The target is a DUF4158 domain-containing protein from Cyanophyceae, possibly just one domain of it.

Target sequence: MVKPPQSTEELVENWTLVPQELERVLRKVGAGQIGFAILLKYFQMMARFPDSNTEIPETVIIYIASQLKSDPSLYSQYNCYCRRY

Starting antibody Fv, with each chain numbered sequentially: VH: DVQLQESGPSLVKPSQTLSLTCSVTGDSIIIDDWSWIRKFPGNRLEYMGYVDLRGSTNYNPSLKSRISITRDTSKNQYYLDLNSVTTEDTATYYCANDDGEYWGQGTLVTVSA VL: DIVLTQSPATLSVTPGNSVSLSCRASQSVSTLLHWYQQKSHESPRLLIKAASTRVSGIPSRFSGSGSGTDFTLSINSVETEDFGMYFCQQLLSDSRTFGGGTKLEIK

Folding the sequences together gives this model.
Amino acid sequence: MVKPPQSTEELVENWTLVPQELERVLRKVGAGQIGFAILLKYFQMMARFPDSNTEIPETVIIYIASQLKSDPSLYSQYNCYCRRY
Amino acid sequence: DVQLQESGPSLVKPSQTLSLTCSVTGDSIIIDDWSWIRKFPGNRLEYMGYVDLRGSTNYNPSLKSRISITRDTSKNQYYLDLNSVTTEDTATYYCANDDGEYWGQGTLVTVSA
Amino acid sequence: DIVLTQSPATLSVTPGNSVSLSCRASQSVSTLLHWYQQKSHESPRLLIKAASTRVSGIPSRFSGSGSGTDFTLSINSVETEDFGMYFCQQLLSDSRTFGGGTKLEIK
Repeated sequence: MVKPPQSTEELVENWTLVPQELERVLRKVGAGQIGFAILLKYFQMMARFPDSNTEIPETVIIYIASQLKSDPSLYSQYNCYCRRY
Repeated sequence: DVQLQESGPSLVKPSQTLSLTCSVTGDSIIIDDWSWIRKFPGNRLEYMGYVDLRGSTNYNPSLKSRISITRDTSKNQYYLDLNSVTTEDTATYYCANDDGEYWGQGTLVTVSA
Repeated sequence: DIVLTQSPATLSVTPGNSVSLSCRASQSVSTLLHWYQQKSHESPRLLIKAASTRVSGIPSRFSGSGSGTDFTLSINSVETEDFGMYFCQQLLSDSRTFGGGTKLEIK
């Protein structure tokens, strides 16, 4: 589980999509936008991918969704579950 | 600038595995999703599947028993393996990023005895 | 599976005139639909993503509209470089089906 951000500054520092990242993310469609964005930023922080959607704090999901002008509940629809092989 | 190039055999015999390579330059493949698409004689396009930035795959259900898409991030390449081919698999094969903005030039693969 | 039916199959037009190309889905795909152009001996070129968003670098004479099952690609004042095949693609299901295409040709 990634540690929840302890401050607004930590949230912004680690989870803000810079212009090039936002451009890549907006090329995706549907739940793919929020899912791709979270995986991209998570990898930048952790040098690995999350094991499940529940590893991502809700505050992070909401922050990413706000940058995309998207519904944060779409993240639950993203195929991030590690049950696929 | 991002460029994609397909490579592999142009002739494959029935029942064999069709194996293709997509070489990507100008960007790292780890930060995007990468797909294969094919065009049959008669101008019909078929989406085959993609590999995502995690290395996880999603395939067209019509192909899922025969297809494998893999990647090698150290070579900046990703691959198509299509098993048990028949003459119906004769097509031009394209690699592309999954958004559809960058495409290779395509490579014609003929399946013939 | 989701079937995309493009009409007409062939559209003959004099350069300078405007045209509309239709793509109809067998079930709703929301706005998850792309439009591609493919000229002879070239790879597909993405024109419109998500039903209506023109891709950077695509001329403003191209526009897309629609949602659900009925989609339209409009080309205002067709230029000679616009002749070729046009395909729609749905992105809702894993098959990501393409339509059969519309050939735009000189009248």

All structures and changes in binding described here are computed predictions, not measurements.

Problem: What happens with methionine in place of VH Arg54 (CDR-H2) and asparagine in place of VH Glu101 (CDR-H3)?

Solution: The pair is predicted to be harmless, and the starting design remains the reference. Methionine still lies against target Leu39 and Phe49 but loses arginine's hydrogen bond to the Cys80 backbone. Asparagine touches target Arg27 without glutamate's salt bridge. Neither polar link seems essential.

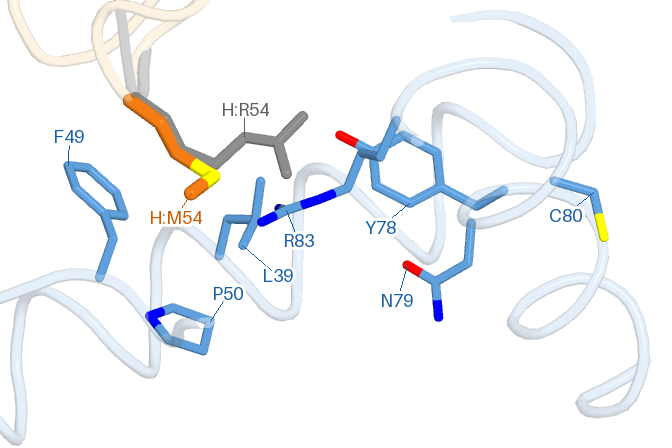
Methionine in place of VH Arg54 near target Leu39, Phe49 and Cys80, with the old side chain gray, the new one orange and the target blue. Dashes in these pictures mark polar contacts in a single prediction; the text counts only contacts that most of the models share.

Problem: What does tyrosine in place of VH Ile31 (CDR-H1) do?

Solution: It is expected to help, and this variant becomes the reference. Isoleucine touches only target Arg24, while tyrosine also reaches Leu40. The larger ring probably covers more hydrophobic surface, though VH Ile30 loses contact with target Phe43.

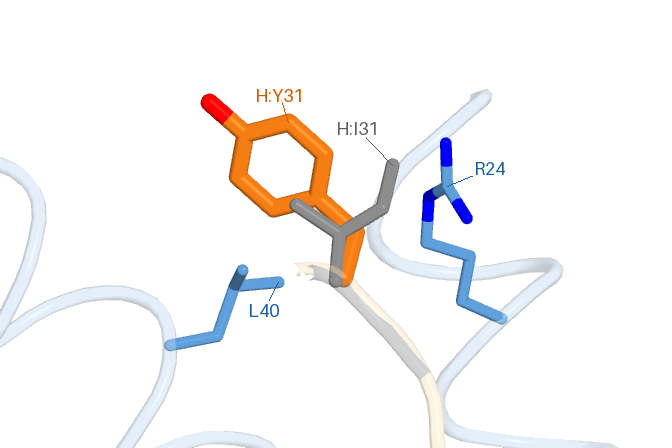
Tyrosine in place of VH Ile31, with target Arg24 and Leu40.

Problem: How does the design fare with isoleucine in place of VH Leu53 (CDR-H2) and phenylalanine in place of VH Glu101?

Solution: Predicted binding is stronger, and both substitutions are kept. Isoleucine meets the same target residues as leucine: Phe36, Leu39 and Phe49. Phenylalanine, like glutamate, rests against target Arg27, where a ring could suit the flat, charged end of arginine. Either may be responsible, and the gain comes although VH Asp33 loses its salt bridge to target Lys28.

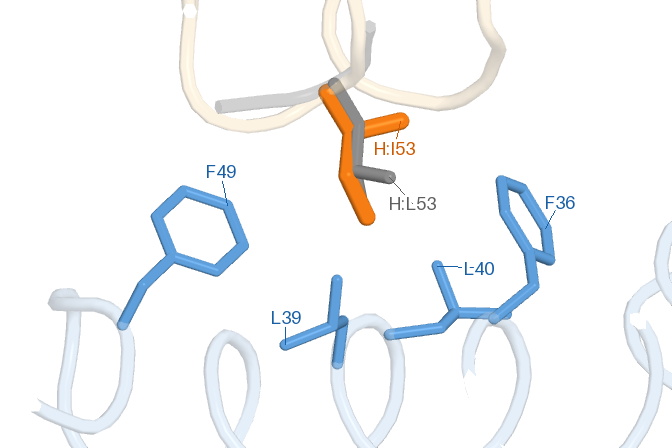
Isoleucine in place of VH Leu53, with target Phe36, Leu39, Leu40 and Phe49.

Problem: What follows from threonine in place of VH Asp32 (CDR-H1) and glutamine in place of VH Arg54?

Solution: The predicted loss is large, and the reference stands. Aspartate pairs with target Lys28, and arginine lies against target Leu39, Phe49 and Arg83. The variant cannot be placed reliably on the target, so its contacts are unknown. Since position 54 accepted methionine earlier, suspicion falls on the missing acid, without proof.

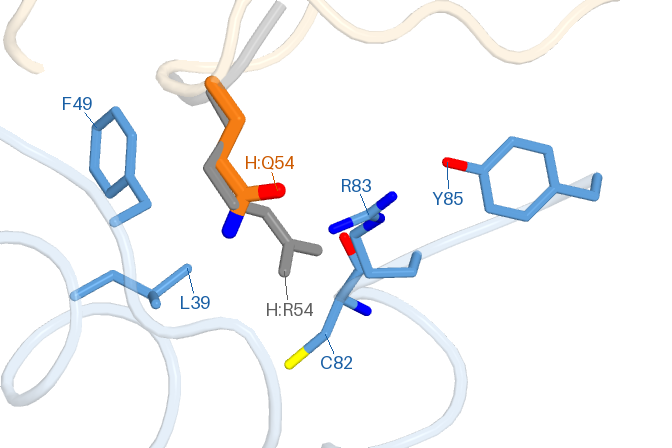
Glutamine in place of VH Arg54, with target Leu39, Phe49 and Arg83.

Problem: What about valine in place of VH Ile29 and arginine in place of VH Ile30 (CDR-H1), with isoleucine in place of VH Ser56 (CDR-H2)?

Solution: This variant comes out ahead in the prediction and becomes the reference. Arginine reaches target Phe43, which isoleucine was missing, while positions 29 and 56 make no lasting contact before or after. VH Tyr31 gains Phe43 too, and trades packing against target Arg24 for a backbone hydrogen bond. VH Asp33 regains its bridge to target Lys28. The loop may sit better overall, but no single substitution can be credited.

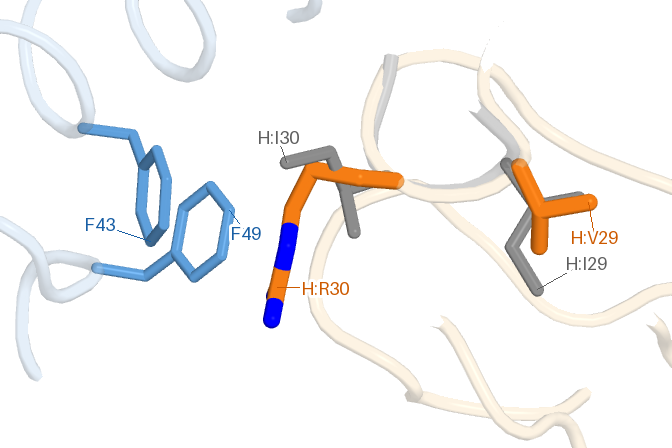
Arginine in place of VH Ile30 and valine in place of VH Ile29, with target Phe43 and Phe49.

Problem: What is the effect of leucine in place of VL Val55 (CDR-L2)?

Solution: Predicted binding is about the same, so valine stays. Neither side chain has a steady partner on the target.

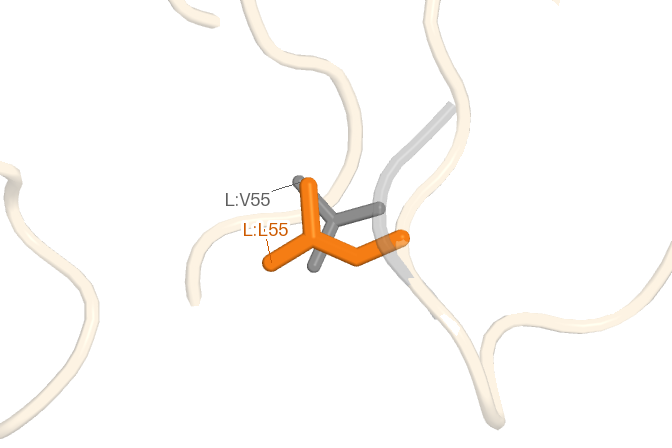
Leucine in place of VL Val55, with no target residue close enough to draw.

Problem: And serine in place of VL Leu92 (CDR-L3)?

Solution: This is predicted to be harmless, and leucine is retained. Leucine only grazes target Tyr81, so serine's failure to reach it apparently costs little.

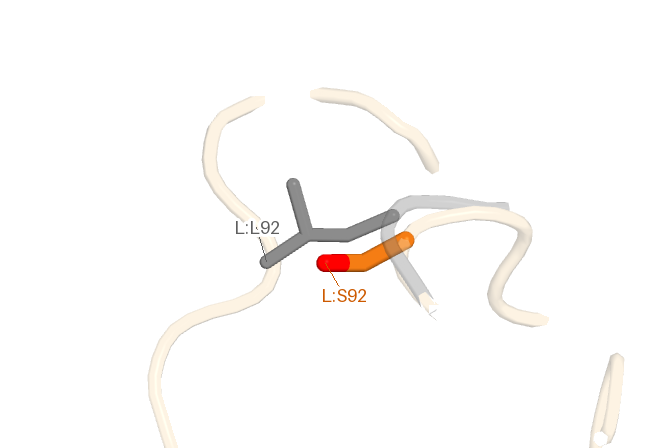
Serine in place of VL Leu92, with no target residue close enough to draw.

Problem: What comes of tryptophan in place of VH Tyr31, glutamine in place of VH Asp33 (CDR-H1) and phenylalanine in place of VL Leu92?

Solution: The combination is expected to hurt and is dropped. Tryptophan preserves tyrosine's contacts, and phenylalanine gives up only the faint touch on target Tyr81. Glutamine, however, loses both the bridge to target Lys28 and the packing against Phe36, making it the likeliest cause. VH Arg30 also leaves target Phe43.

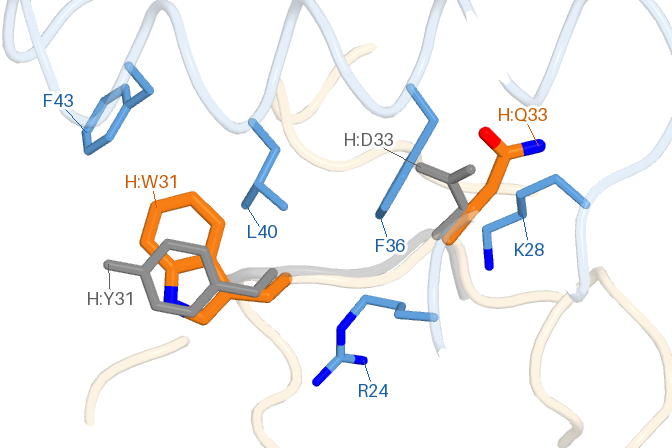
Tryptophan in place of VH Tyr31 and glutamine in place of VH Asp33, with target Arg24, Lys28, Phe36, Leu40 and Phe43.

Problem: How do tyrosines in place of VH Arg30 and Asp33, with methionine in place of VH Ile53, perform?

Solution: Predicted binding is much weaker, and none is kept. All three preserve their hydrophobic contacts, but Tyr33 cannot form a salt bridge with target Lys28, which pairs with VH Asp98 instead. VH Tyr31 loses target Leu40, and VL Leu91 loses target Val29. The added bulk may shift the interface.

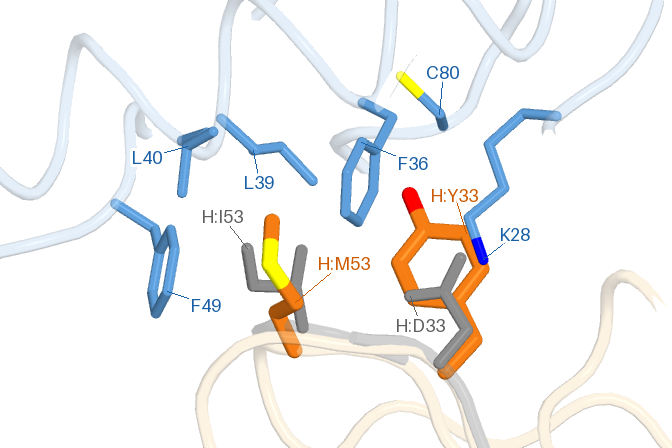
Methionine in place of VH Ile53 and tyrosine in place of VH Asp33, with target Lys28, Phe36, Leu39, Leu40 and Phe49.

Problem: What if isoleucine stands in place of both VH Arg30 and VH Tyr31?

Solution: The variant falls far behind in the prediction and is discarded. The backbone hydrogen bond to target Arg24 survives, but both positions lose Phe43 and position 31 loses Leu40. VH Asp33 and Ile53 also lose target Phe36 and Leu40, respectively. The shorter, branched side chains seem to leave this hydrophobic patch poorly covered.

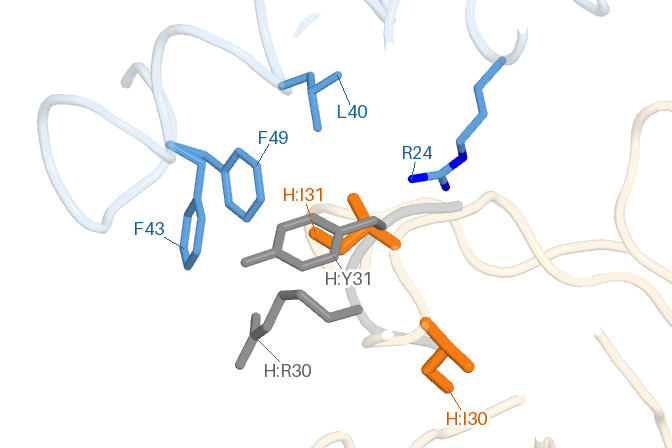
Isoleucines in place of VH Arg30 and Tyr31, with target Arg24, Leu40 and Phe43.

Problem: What results from valine in place of VH Tyr31, lysine in place of VH Arg54 and isoleucine in place of VL Leu92?

Solution: Little change is predicted, and the reference holds. Valine touches target Arg24 and Leu40, though it lacks the hydrogen bond and the Phe43 contact. Lysine lies against target Leu39 and Phe49 as arginine does. Isoleucine misses target Tyr81, and VH Tyr102 releases target Arg27. A ring at 31 therefore seems dispensable in this setting, perhaps because Leu40 stays covered and VH Arg30 remains.

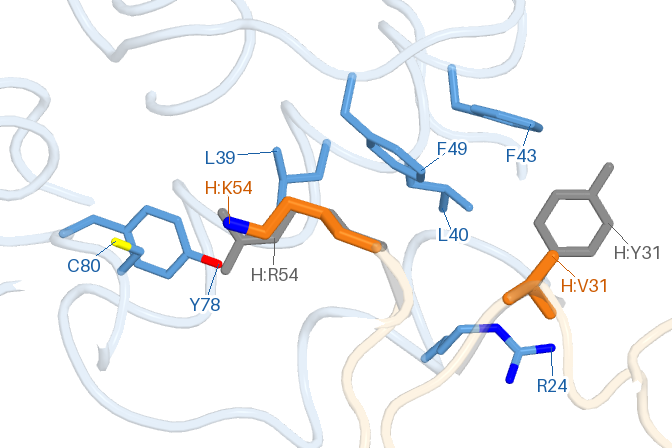
Lysine in place of VH Arg54 and valine in place of VH Tyr31, with target Arg24, Leu39, Leu40 and Phe49.

Problem: What do isoleucine in place of VH Asn58 (CDR-H2) and glutamate in place of VH Asp98 (CDR-H3) do?

Solution: They are predicted to be neutral and are not adopted. Neither original residue holds the target, whereas isoleucine meets its Arg83 and glutamate bridges to its Lys28. That lysine already has acidic partners, so another may add little, and VL Leu91 loses target Val29.

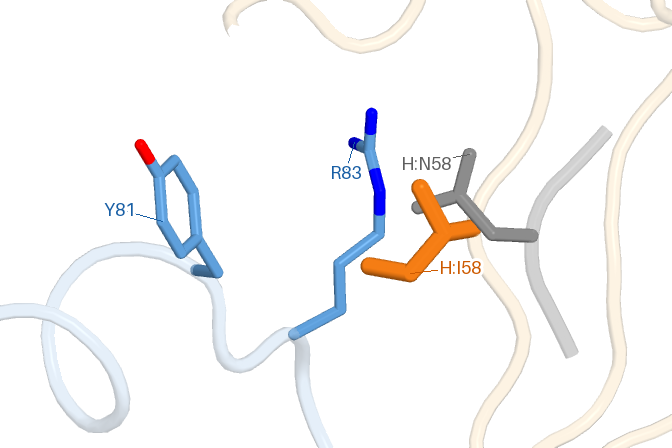
Isoleucine in place of VH Asn58, with target Tyr81 and Arg83.

Problem: How does valine in place of VL Leu91 (CDR-L3) compare?

Solution: It comes out level in the prediction, so leucine stays. The shorter valine only brushes target Val29, while VH Arg54 picks up target Cys80. Close packing at 91 appears optional.

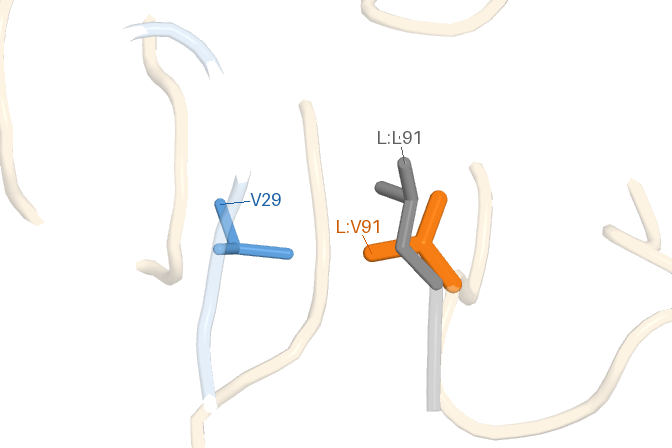
Valine in place of VL Leu91, with target Val29.

Problem: What happens with methionine in place of VL Leu32 (CDR-L1), serine in place of VL Lys49 (framework) and aspartate in place of VL Leu91?

Solution: The result is a predicted loss, and the reference is unchanged. Methionine keeps target Val29 and VL His34 gains it, but aspartate loses it. Serine lacks lysine's hydrogen bond to the backbone of target Leu26, and VH Asp33 parts from target Lys28. The missing hydrogen bond or a charge near hydrophobic Val29 could be to blame.

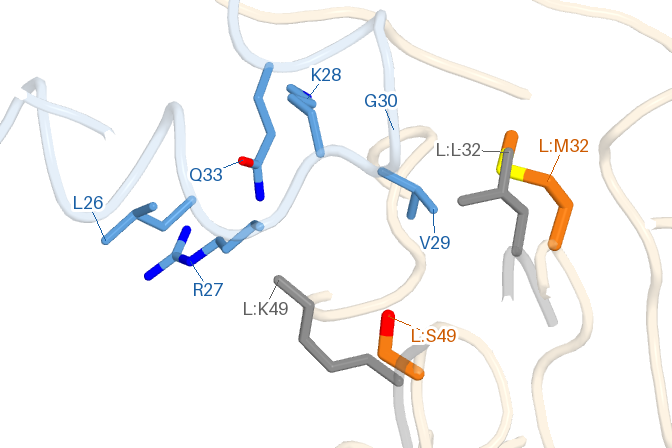
Serine in place of VL Lys49 and methionine in place of VL Leu32, with target Leu26 and Val29.

Problem: What about glutamate in place of VH Asp27 (CDR-H1) and tyrosine in place of VH Arg30?

Solution: This pair is predicted to be harmful and is set aside. Glutamate maintains the salt bridge to target Arg24, but neither Tyr30 nor VH Tyr31 holds target Phe43. That points toward position 30, although its effect is not isolated.

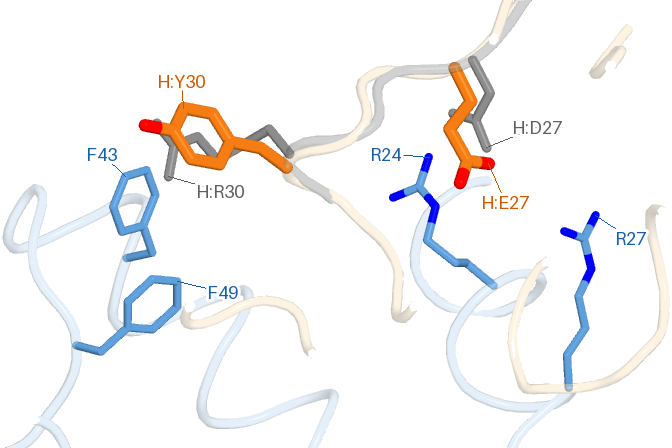
Glutamate in place of VH Asp27 and tyrosine in place of VH Arg30, with target Arg24 and Phe43.

Problem: How does the design respond to glycine in place of VH Tyr31, isoleucine in place of VL Leu32 and tyrosine in place of VL Leu92?

Solution: Predicted binding is weaker, so the reference stays. The VL substitutions keep target Val29 and lose only the marginal Tyr81 contact. Glycine, having no side chain, gives up target Leu40, Phe43 and the hydrogen bond to Arg24, and VH Ile53 loses Leu40 as well. The uncovered patch is the probable cause.

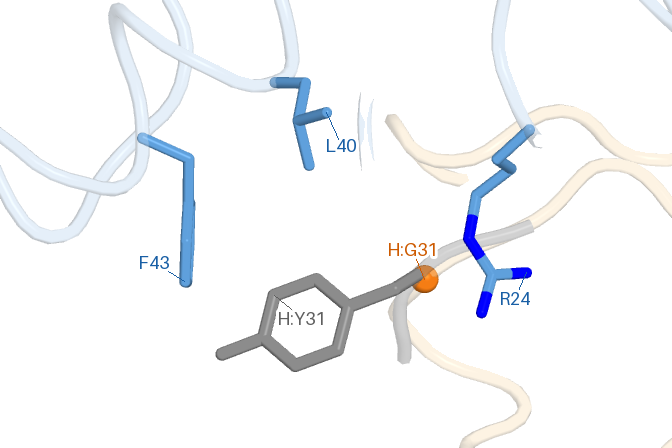
Glycine in place of VH Tyr31, with target Arg24, Leu40 and Phe43.

Problem: What does serine in place of VH Tyr102 (CDR-H3) do?

Solution: It is expected to make little difference, and tyrosine is retained. Serine loses both the hydrogen bond and the packing with target Arg27. VH Asp33 also loses its bridge to target Lys28, while VH Asp32 gains contact with target Arg24. Other CDR-H3 residues may cover Arg27 well enough.

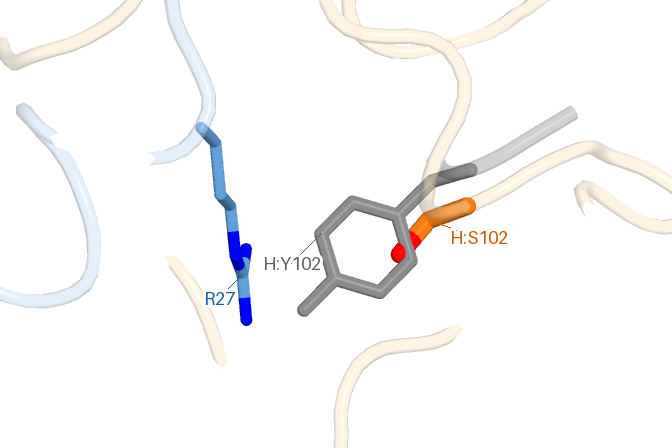
Serine in place of VH Tyr102, with target Arg27.

The best design carries VH Val29, Arg30, Tyr31, Ile53, Ile56 and Phe101, with VL unchanged. Its interface is modelled with confidence, and its predicted binding is much stronger than at the start.

Final sequence: VH: DVQLQESGPSLVKPSQTLSLTCSVTGDSVRYDDWSWIRKFPGNRLEYMGYVDIRGITNYNPSLKSRISITRDTSKNQYYLDLNSVTTEDTATYYCANDDGFYWGQGTLVTVSA VL: DIVLTQSPATLSVTPGNSVSLSCRASQSVSTLLHWYQQKSHESPRLLIKAASTRVSGIPSRFSGSGSGTDFTLSINSVETEDFGMYFCQQLLSDSRTFGGGTKLEIK

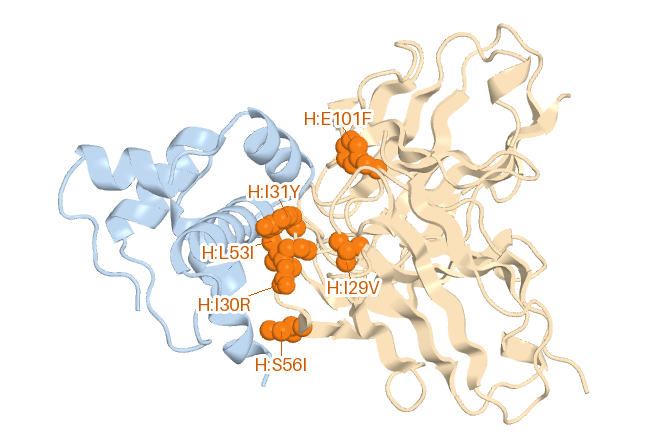
The final complex, with the target pale blue, the binder pale orange and side chains that differ from the start as orange spheres.

The predictions favor covering the target's hydrophobic patch of Phe36, Leu39, Leu40, Phe43 and Phe49. That means arginine at VH 30, a side chain that reaches Leu40 at VH 31 (best supported for tyrosine), a hydrophobic residue such as isoleucine at VH 53, and a long side chain at VH 54.

They also favor acids at VH 27, 32, 33 and 99 facing target Arg24 and Lys28, with phenylalanine at VH 101 against target Arg27. On VL, the favored design has Lys49 bonding to the target Leu26 backbone and nonpolar residues at 32 and 91 beside target Val29. VL 55, VL 92 and VH 102 look tolerant.

Avoid glycine at VH 31, aspartate at VL 91, and replacing VH Arg30, Asp32, Asp33 or VL Lys49. Each accompanies a predicted loss, though always alongside other substitutions.